A binder for this site on a ferredoxin from unclassified Theionarchaea has to satisfy a chemically mixed surface. Short helices and loops place greasy side chains beside acidic and basic ones, with stretches of exposed backbone in between. The problem is to cover the nonpolar parts without leaving polar groups stranded.

Target sequence: MRLQVNQAQCMGCRICEMVCGADSTSFNPARAKIRIREPLYEHPLVRVCYQCESPECVEACPTEALYKTETMIAFDKEKCISCFSCSESCPYDAIFTYEEYPLKCDLCGGEPLCMRYCPRGVFTLVEGFYAGGE

Starting binder, an 80-residue minibinder: SAREIRELLEEVQREFREILRRGDRRISRKDFESIIRKPVELVRLHVEIDPDDPAYRELWPKIKRLNRTFRREFAGFQLQ

All structures and binding effects here were computed, and none has been tested experimentally.

The binder faced the target with its second and third helices and the loop that follows them. Each candidate carried one swap in the binder and was compared with the baseline, the best design up to that point.

## Position 47: valine to aspartate

V47D was predicted to enhance affinity. Val47, in the binder's second helix, had rested against the target's Arg120, and aspartate turned that contact into a salt bridge. Answering the arginine's charge probably outweighed the accompanying loss of contact between the binder's Arg44 and the target's Pro119. This candidate became the baseline.

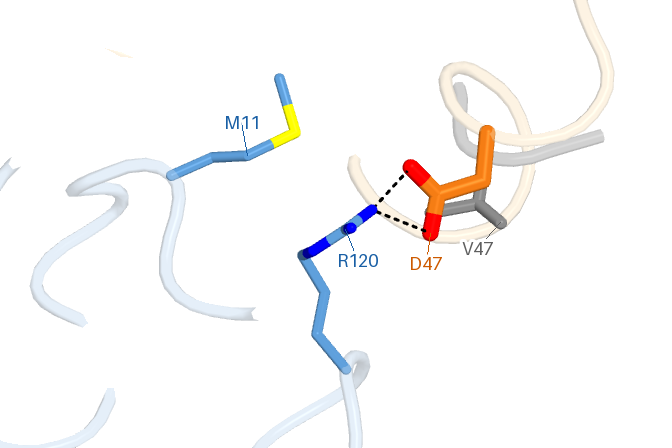
V47D beside the target's Met11 and Arg120, with the old side chain gray, the new one orange and target residues blue. Throughout, dashed lines are the polar contacts of just the one model drawn; the text counts only contacts that most of the models share.

## Position 79: leucine to aspartate

The modelled outcome of L79D was a loss of binding. Leu79, in the binder's final loop, had lain across the target's Ala22, Thr25, Ser26 and Phe27. Aspartate kept the backbone hydrogen bond to Thr25 but let go of Ala22 and Ser26. The binder's Phe70, Phe74 and Gly76 also lost their hold on Phe27, although its Ile27 moved in. Leucine's nonpolar bulk seemed to help organize this whole corner, and it stayed.

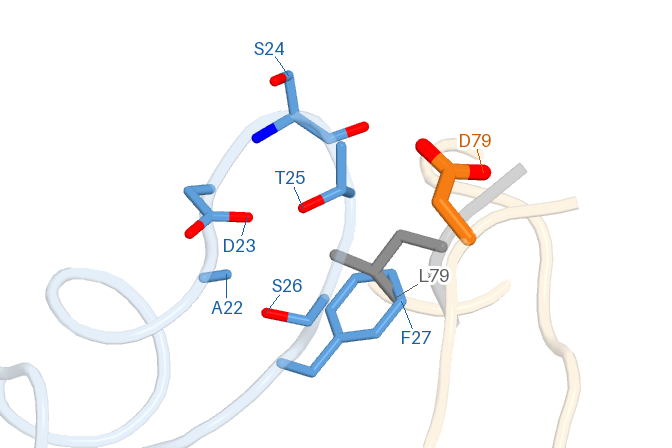
L79D and the target loop from Ala22 to Phe27.

## Position 71: arginine to asparagine

For R71N, the computed verdict was inconsequential. Arg71, in the binder's third helix, had touched the target's Arg14, Met18 and Pro29 and formed a salt bridge with Glu17, while sitting close to Arg14's like charge. Asparagine reached only Pro29. Relief from repulsion may have offset the lost contacts, and the swap was not kept.

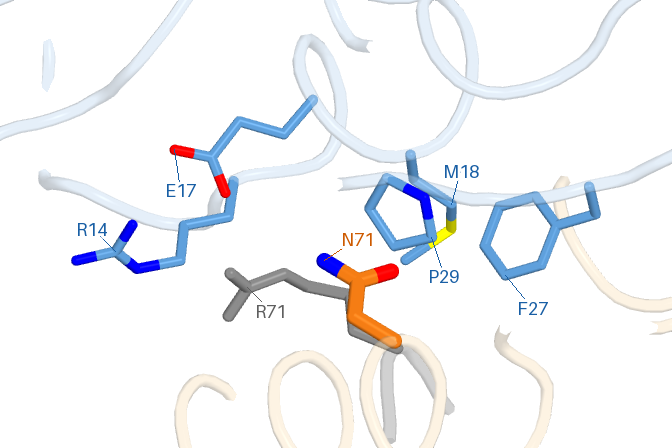
R71N among the target's Arg14, Glu17, Met18, Phe27 and Pro29.

## Position 29: arginine to tryptophan

Grafting R29W onto the baseline left its predicted grip unchanged. Arg29, in the second helix, had donated a hydrogen bond to the backbone of the target's Asp23. Tryptophan leaned on the target's Ala22 instead, apparently an even trade, so arginine remained.

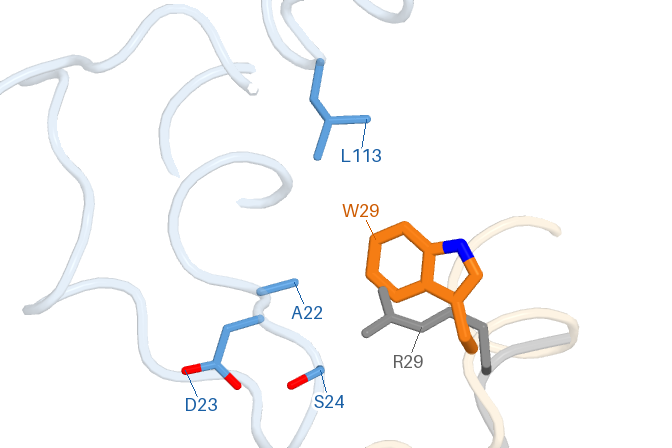
R29W near the target's Ala22, Asp23, Ser24 and Leu113.

## Position 64: lysine to threonine

In the modelled complex, K64T was affinity-neutral. The third helix gave up a salt bridge from Lys64 to the target's Glu38, and threonine only grazed the target's Gly12. Salt bridges can be worth little when water competes for both partners, which may have applied here. The baseline stood.

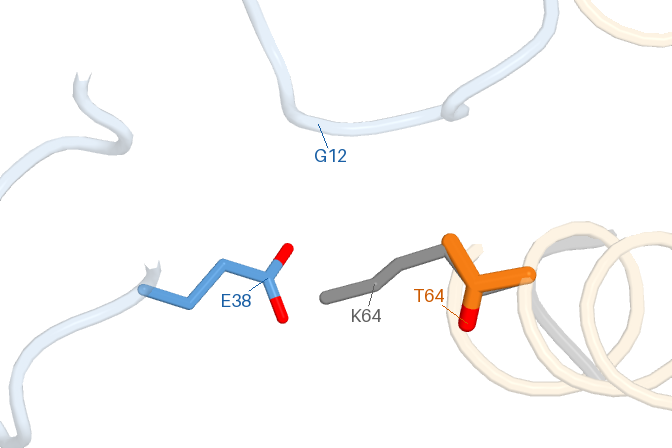
K64T with the target's Gly12 and Glu38.

## Position 67: asparagine to serine

N67S produced no real change in predicted binding. Serine preserved the third helix's hydrogen bond to the backbone of the target's Cys13 but lost asparagine's contact with Met18. That contact therefore looked dispensable, though the swap earned no place in the baseline.

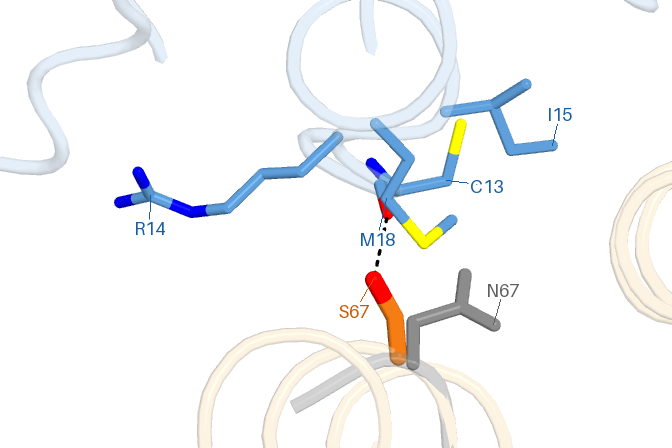
N67S alongside the target's Cys13, Arg14, Ile15 and Met18.

## Position 40: valine to isoleucine

The prediction for V40I came back detrimental. Val40, in the second helix, had nestled against the target's Ile15 and Tyr117. Isoleucine kept both and added Pro119, but the binder's Ile36 lost Tyr117 and its Arg71 no longer rested against the target's Arg14. The extra carbon may have nudged the surfaces out of fit, and valine was retained.

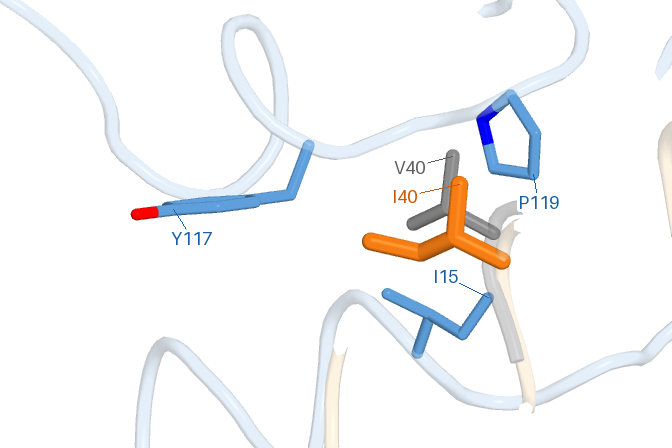
V40I facing the target's Ile15, Tyr117 and Pro119.

## Position 37: arginine to leucine

Adding R37L to the baseline left its computed hold about the same. Arg37, in the second helix, had only brushed the target's Tyr117, whereas leucine settled against it. Leucine suits an aromatic neighbor, but the new contact brought no clear benefit and was not carried forward.

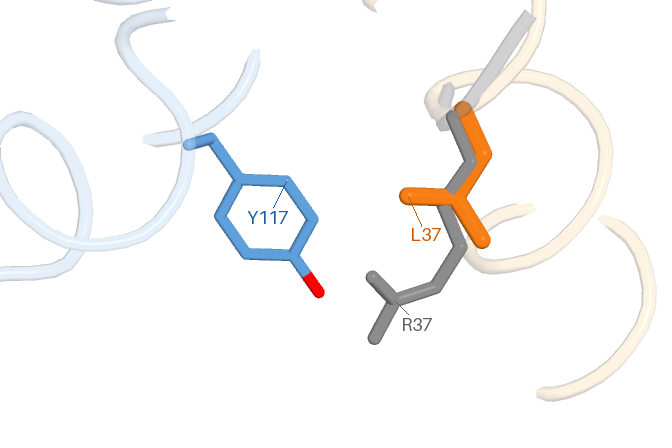
R37L next to the target's Tyr117.

## Position 29: arginine to glutamate

R29E was predicted to reduce affinity. Glutamate could not replace arginine's hydrogen bond to the backbone of the target's Asp23 and found no lasting partner, while the binder's Leu79 lost the target's Ala22. Tryptophan had been tolerated without that bond, so the likelier trouble was a negative charge near Asp23 with no contact to compensate. Arg29 stayed.

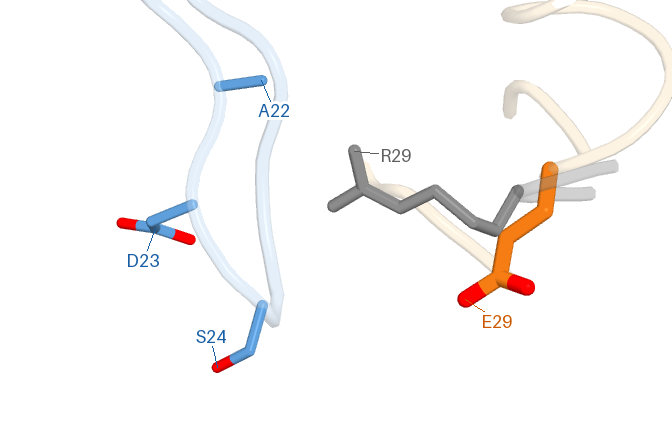
R29E near the target's Ala22, Asp23 and Ser24.

## Position 71: arginine to leucine

The computed outcome of R71L was a gain in binding. Leucine gave up the salt bridge to the target's Glu17 but fitted against Arg14, Glu17, Met18 and Pro29 with no clash of charges. The binder's Pro39 also gained contact with Met18, and its Ala75 with Pro29.

Asparagine had removed the charge too, without benefit, so the advantage probably came from doing so while still filling the space. Even charged residues have carbon stems that a leucine can lie against. The baseline now carried V47D+R71L.

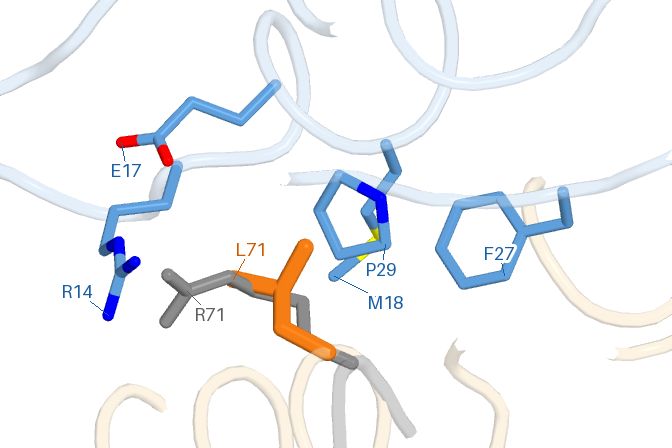
R71L among the target's Arg14, Glu17, Met18, Phe27 and Pro29.

## Position 68: arginine to leucine

The modelled effect of R68L was negligible. In the third helix, leucine made firmer contact with the target's Arg14 than Arg68 had. The contacts did not explain why this failed to help, and the swap was set aside.

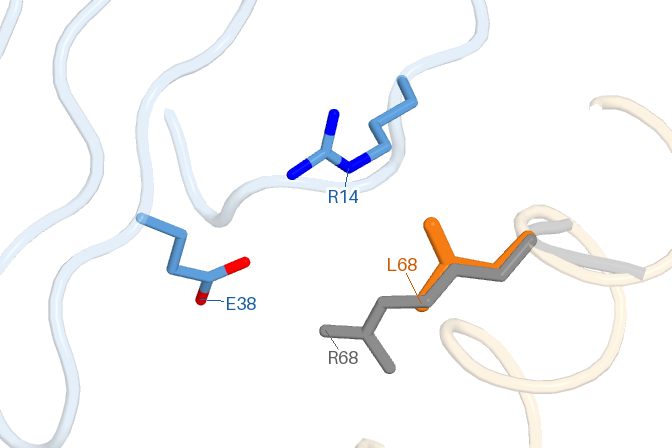
R68L with the target's Arg14 and Glu38.

## Position 56: tyrosine to phenylalanine

Putting Y56F into the baseline did not alter its predicted grip. Tyr56, in the third helix, had only skimmed the target's Met11, and phenylalanine made no consistent contact. The hydroxyl seemed to contribute little, and the baseline kept tyrosine.

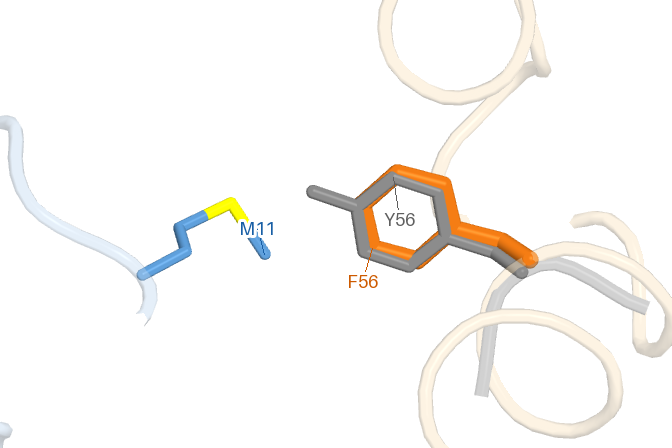
Y56F near the target's Met11.

## Position 40: valine to leucine

V40L lowered the computed affinity. Leucine kept valine's contact with the target's Ile15 and reached Pro119, as isoleucine had. With both larger side chains faring worse despite an added contact, the space here seemed sized for valine, which stayed.

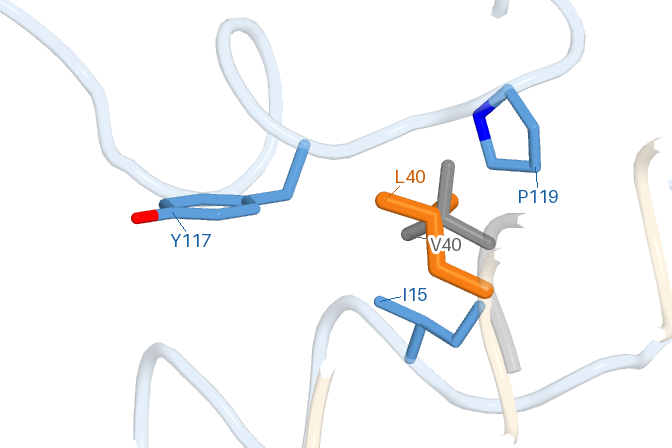
V40L facing the target's Ile15, Tyr117 and Pro119.

## Position 74: phenylalanine to methionine

The predicted result of F74M was essentially unchanged binding. Methionine, in the third helix, met the target's Phe27 as phenylalanine had, although the binder's Pro39 slipped off the target's Met18. An aromatic ring did not appear essential here, but the swap was not adopted.

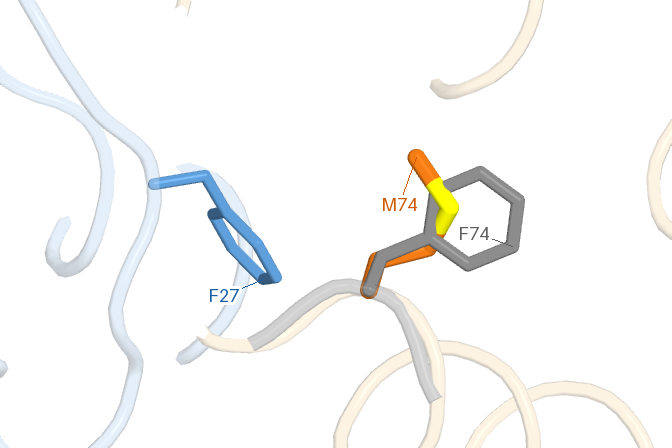
F74M against the target's Phe27.

## Position 44: arginine to leucine

For R44L, the modelled verdict was neutral. Leucine, in the second helix, rested on the target's Pro119, which Arg44 had scarcely reached. The binder's Val43 already covered that proline, perhaps leaving little to gain, and arginine remained.

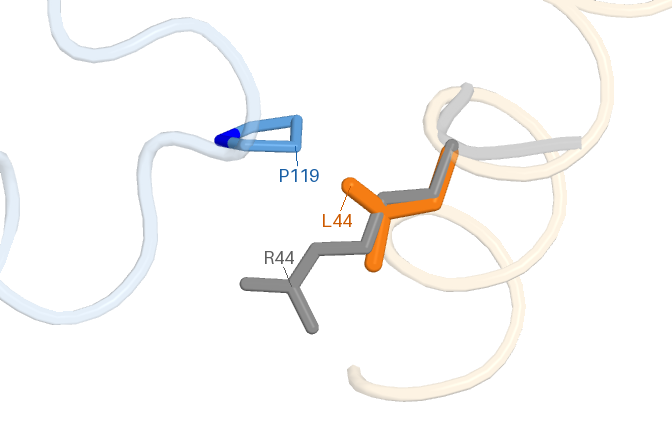
R44L beside the target's Pro119.

## Position 74: phenylalanine to tryptophan

Building F74W into the baseline left its expected hold as it was. The larger ring lay against the target's Phe27 and found no new partner. Together with methionine, this suggested that the position accepted sizable nonpolar side chains of varied shape. Phe74 was kept.

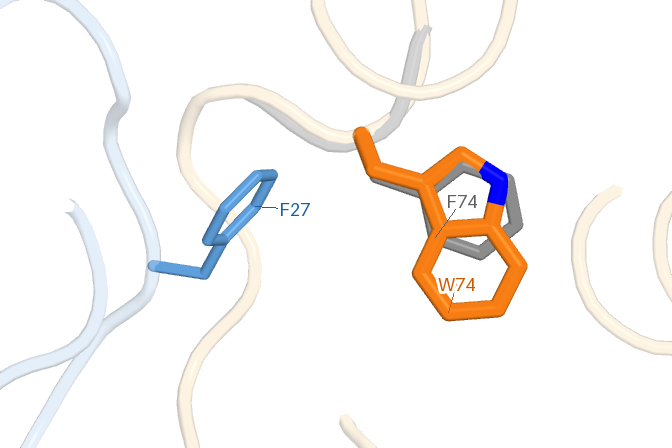
F74W against the target's Phe27.

## Position 77: phenylalanine to asparagine

F77N was predicted to reduce affinity sharply. Phe77, in the final loop, had formed a backbone hydrogen bond with the target's Phe27, but asparagine held no stable contact and the binder shifted its pose. The backbone bonds from the binder's Gly76 to Phe27 and from its Leu79 to the target's Thr25 vanished too. New contacts, including a backbone bond from the binder's Arg25 to Phe27, did not compensate.

Asparagine has the same backbone groups, so the effect was probably indirect: the phenyl ring may have held the loop in shape. The swap was discarded.

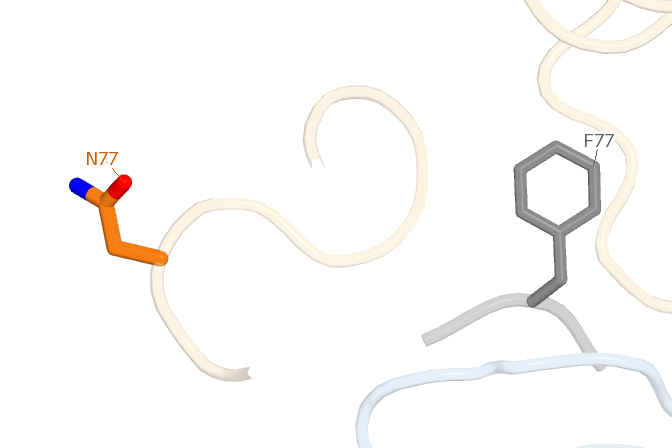
F77N with the baseline binder superimposed on the candidate's pose, where no target residue lies close enough to be drawn.

## What the predictions favor

The best design overall was V47D+R71L, predicted to bind far better than the starting binder, with a confidently modelled interface.

Final sequence: SAREIRELLEEVQREFREILRRGDRRISRKDFESIIRKPVELVRLHDEIDPDDPAYRELWPKIKRLNRTFLREFAGFQLQ

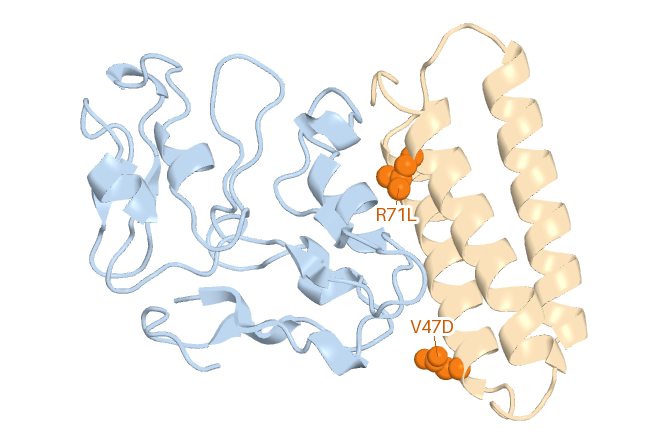
The final complex, with the target pale blue, the binder pale orange and side chains that differ from the start shown as orange spheres.

The predictions favored an acidic side chain at binder position 47, opposite the target's Arg120, and an uncharged, space-filling one at 71, across Arg14, Glu17, Met18 and Pro29. They also favored a compact valine at 40, against Ile15. In the binder's final loop, Phe77 and Leu79 appeared to support the backbone pairing with the target's Thr25 and Phe27.

Around these, the binder's Phe32 and Phe70 helped cover the target's Phe27, and Trp60 and Val43 met Cys13, though none of them was varied. Position 74 accepted each large nonpolar residue tried, and 67 accepted a smaller hydrogen-bonding one. Extra leucines at 37, 44 and 68 brought no predicted gain, and the salt bridge at 64 looked optional.

The changes to avoid, on these predictions, were added bulk at binder position 40, a negative charge at 29 near the target's Asp23, and small polar replacements at 79 and especially 77.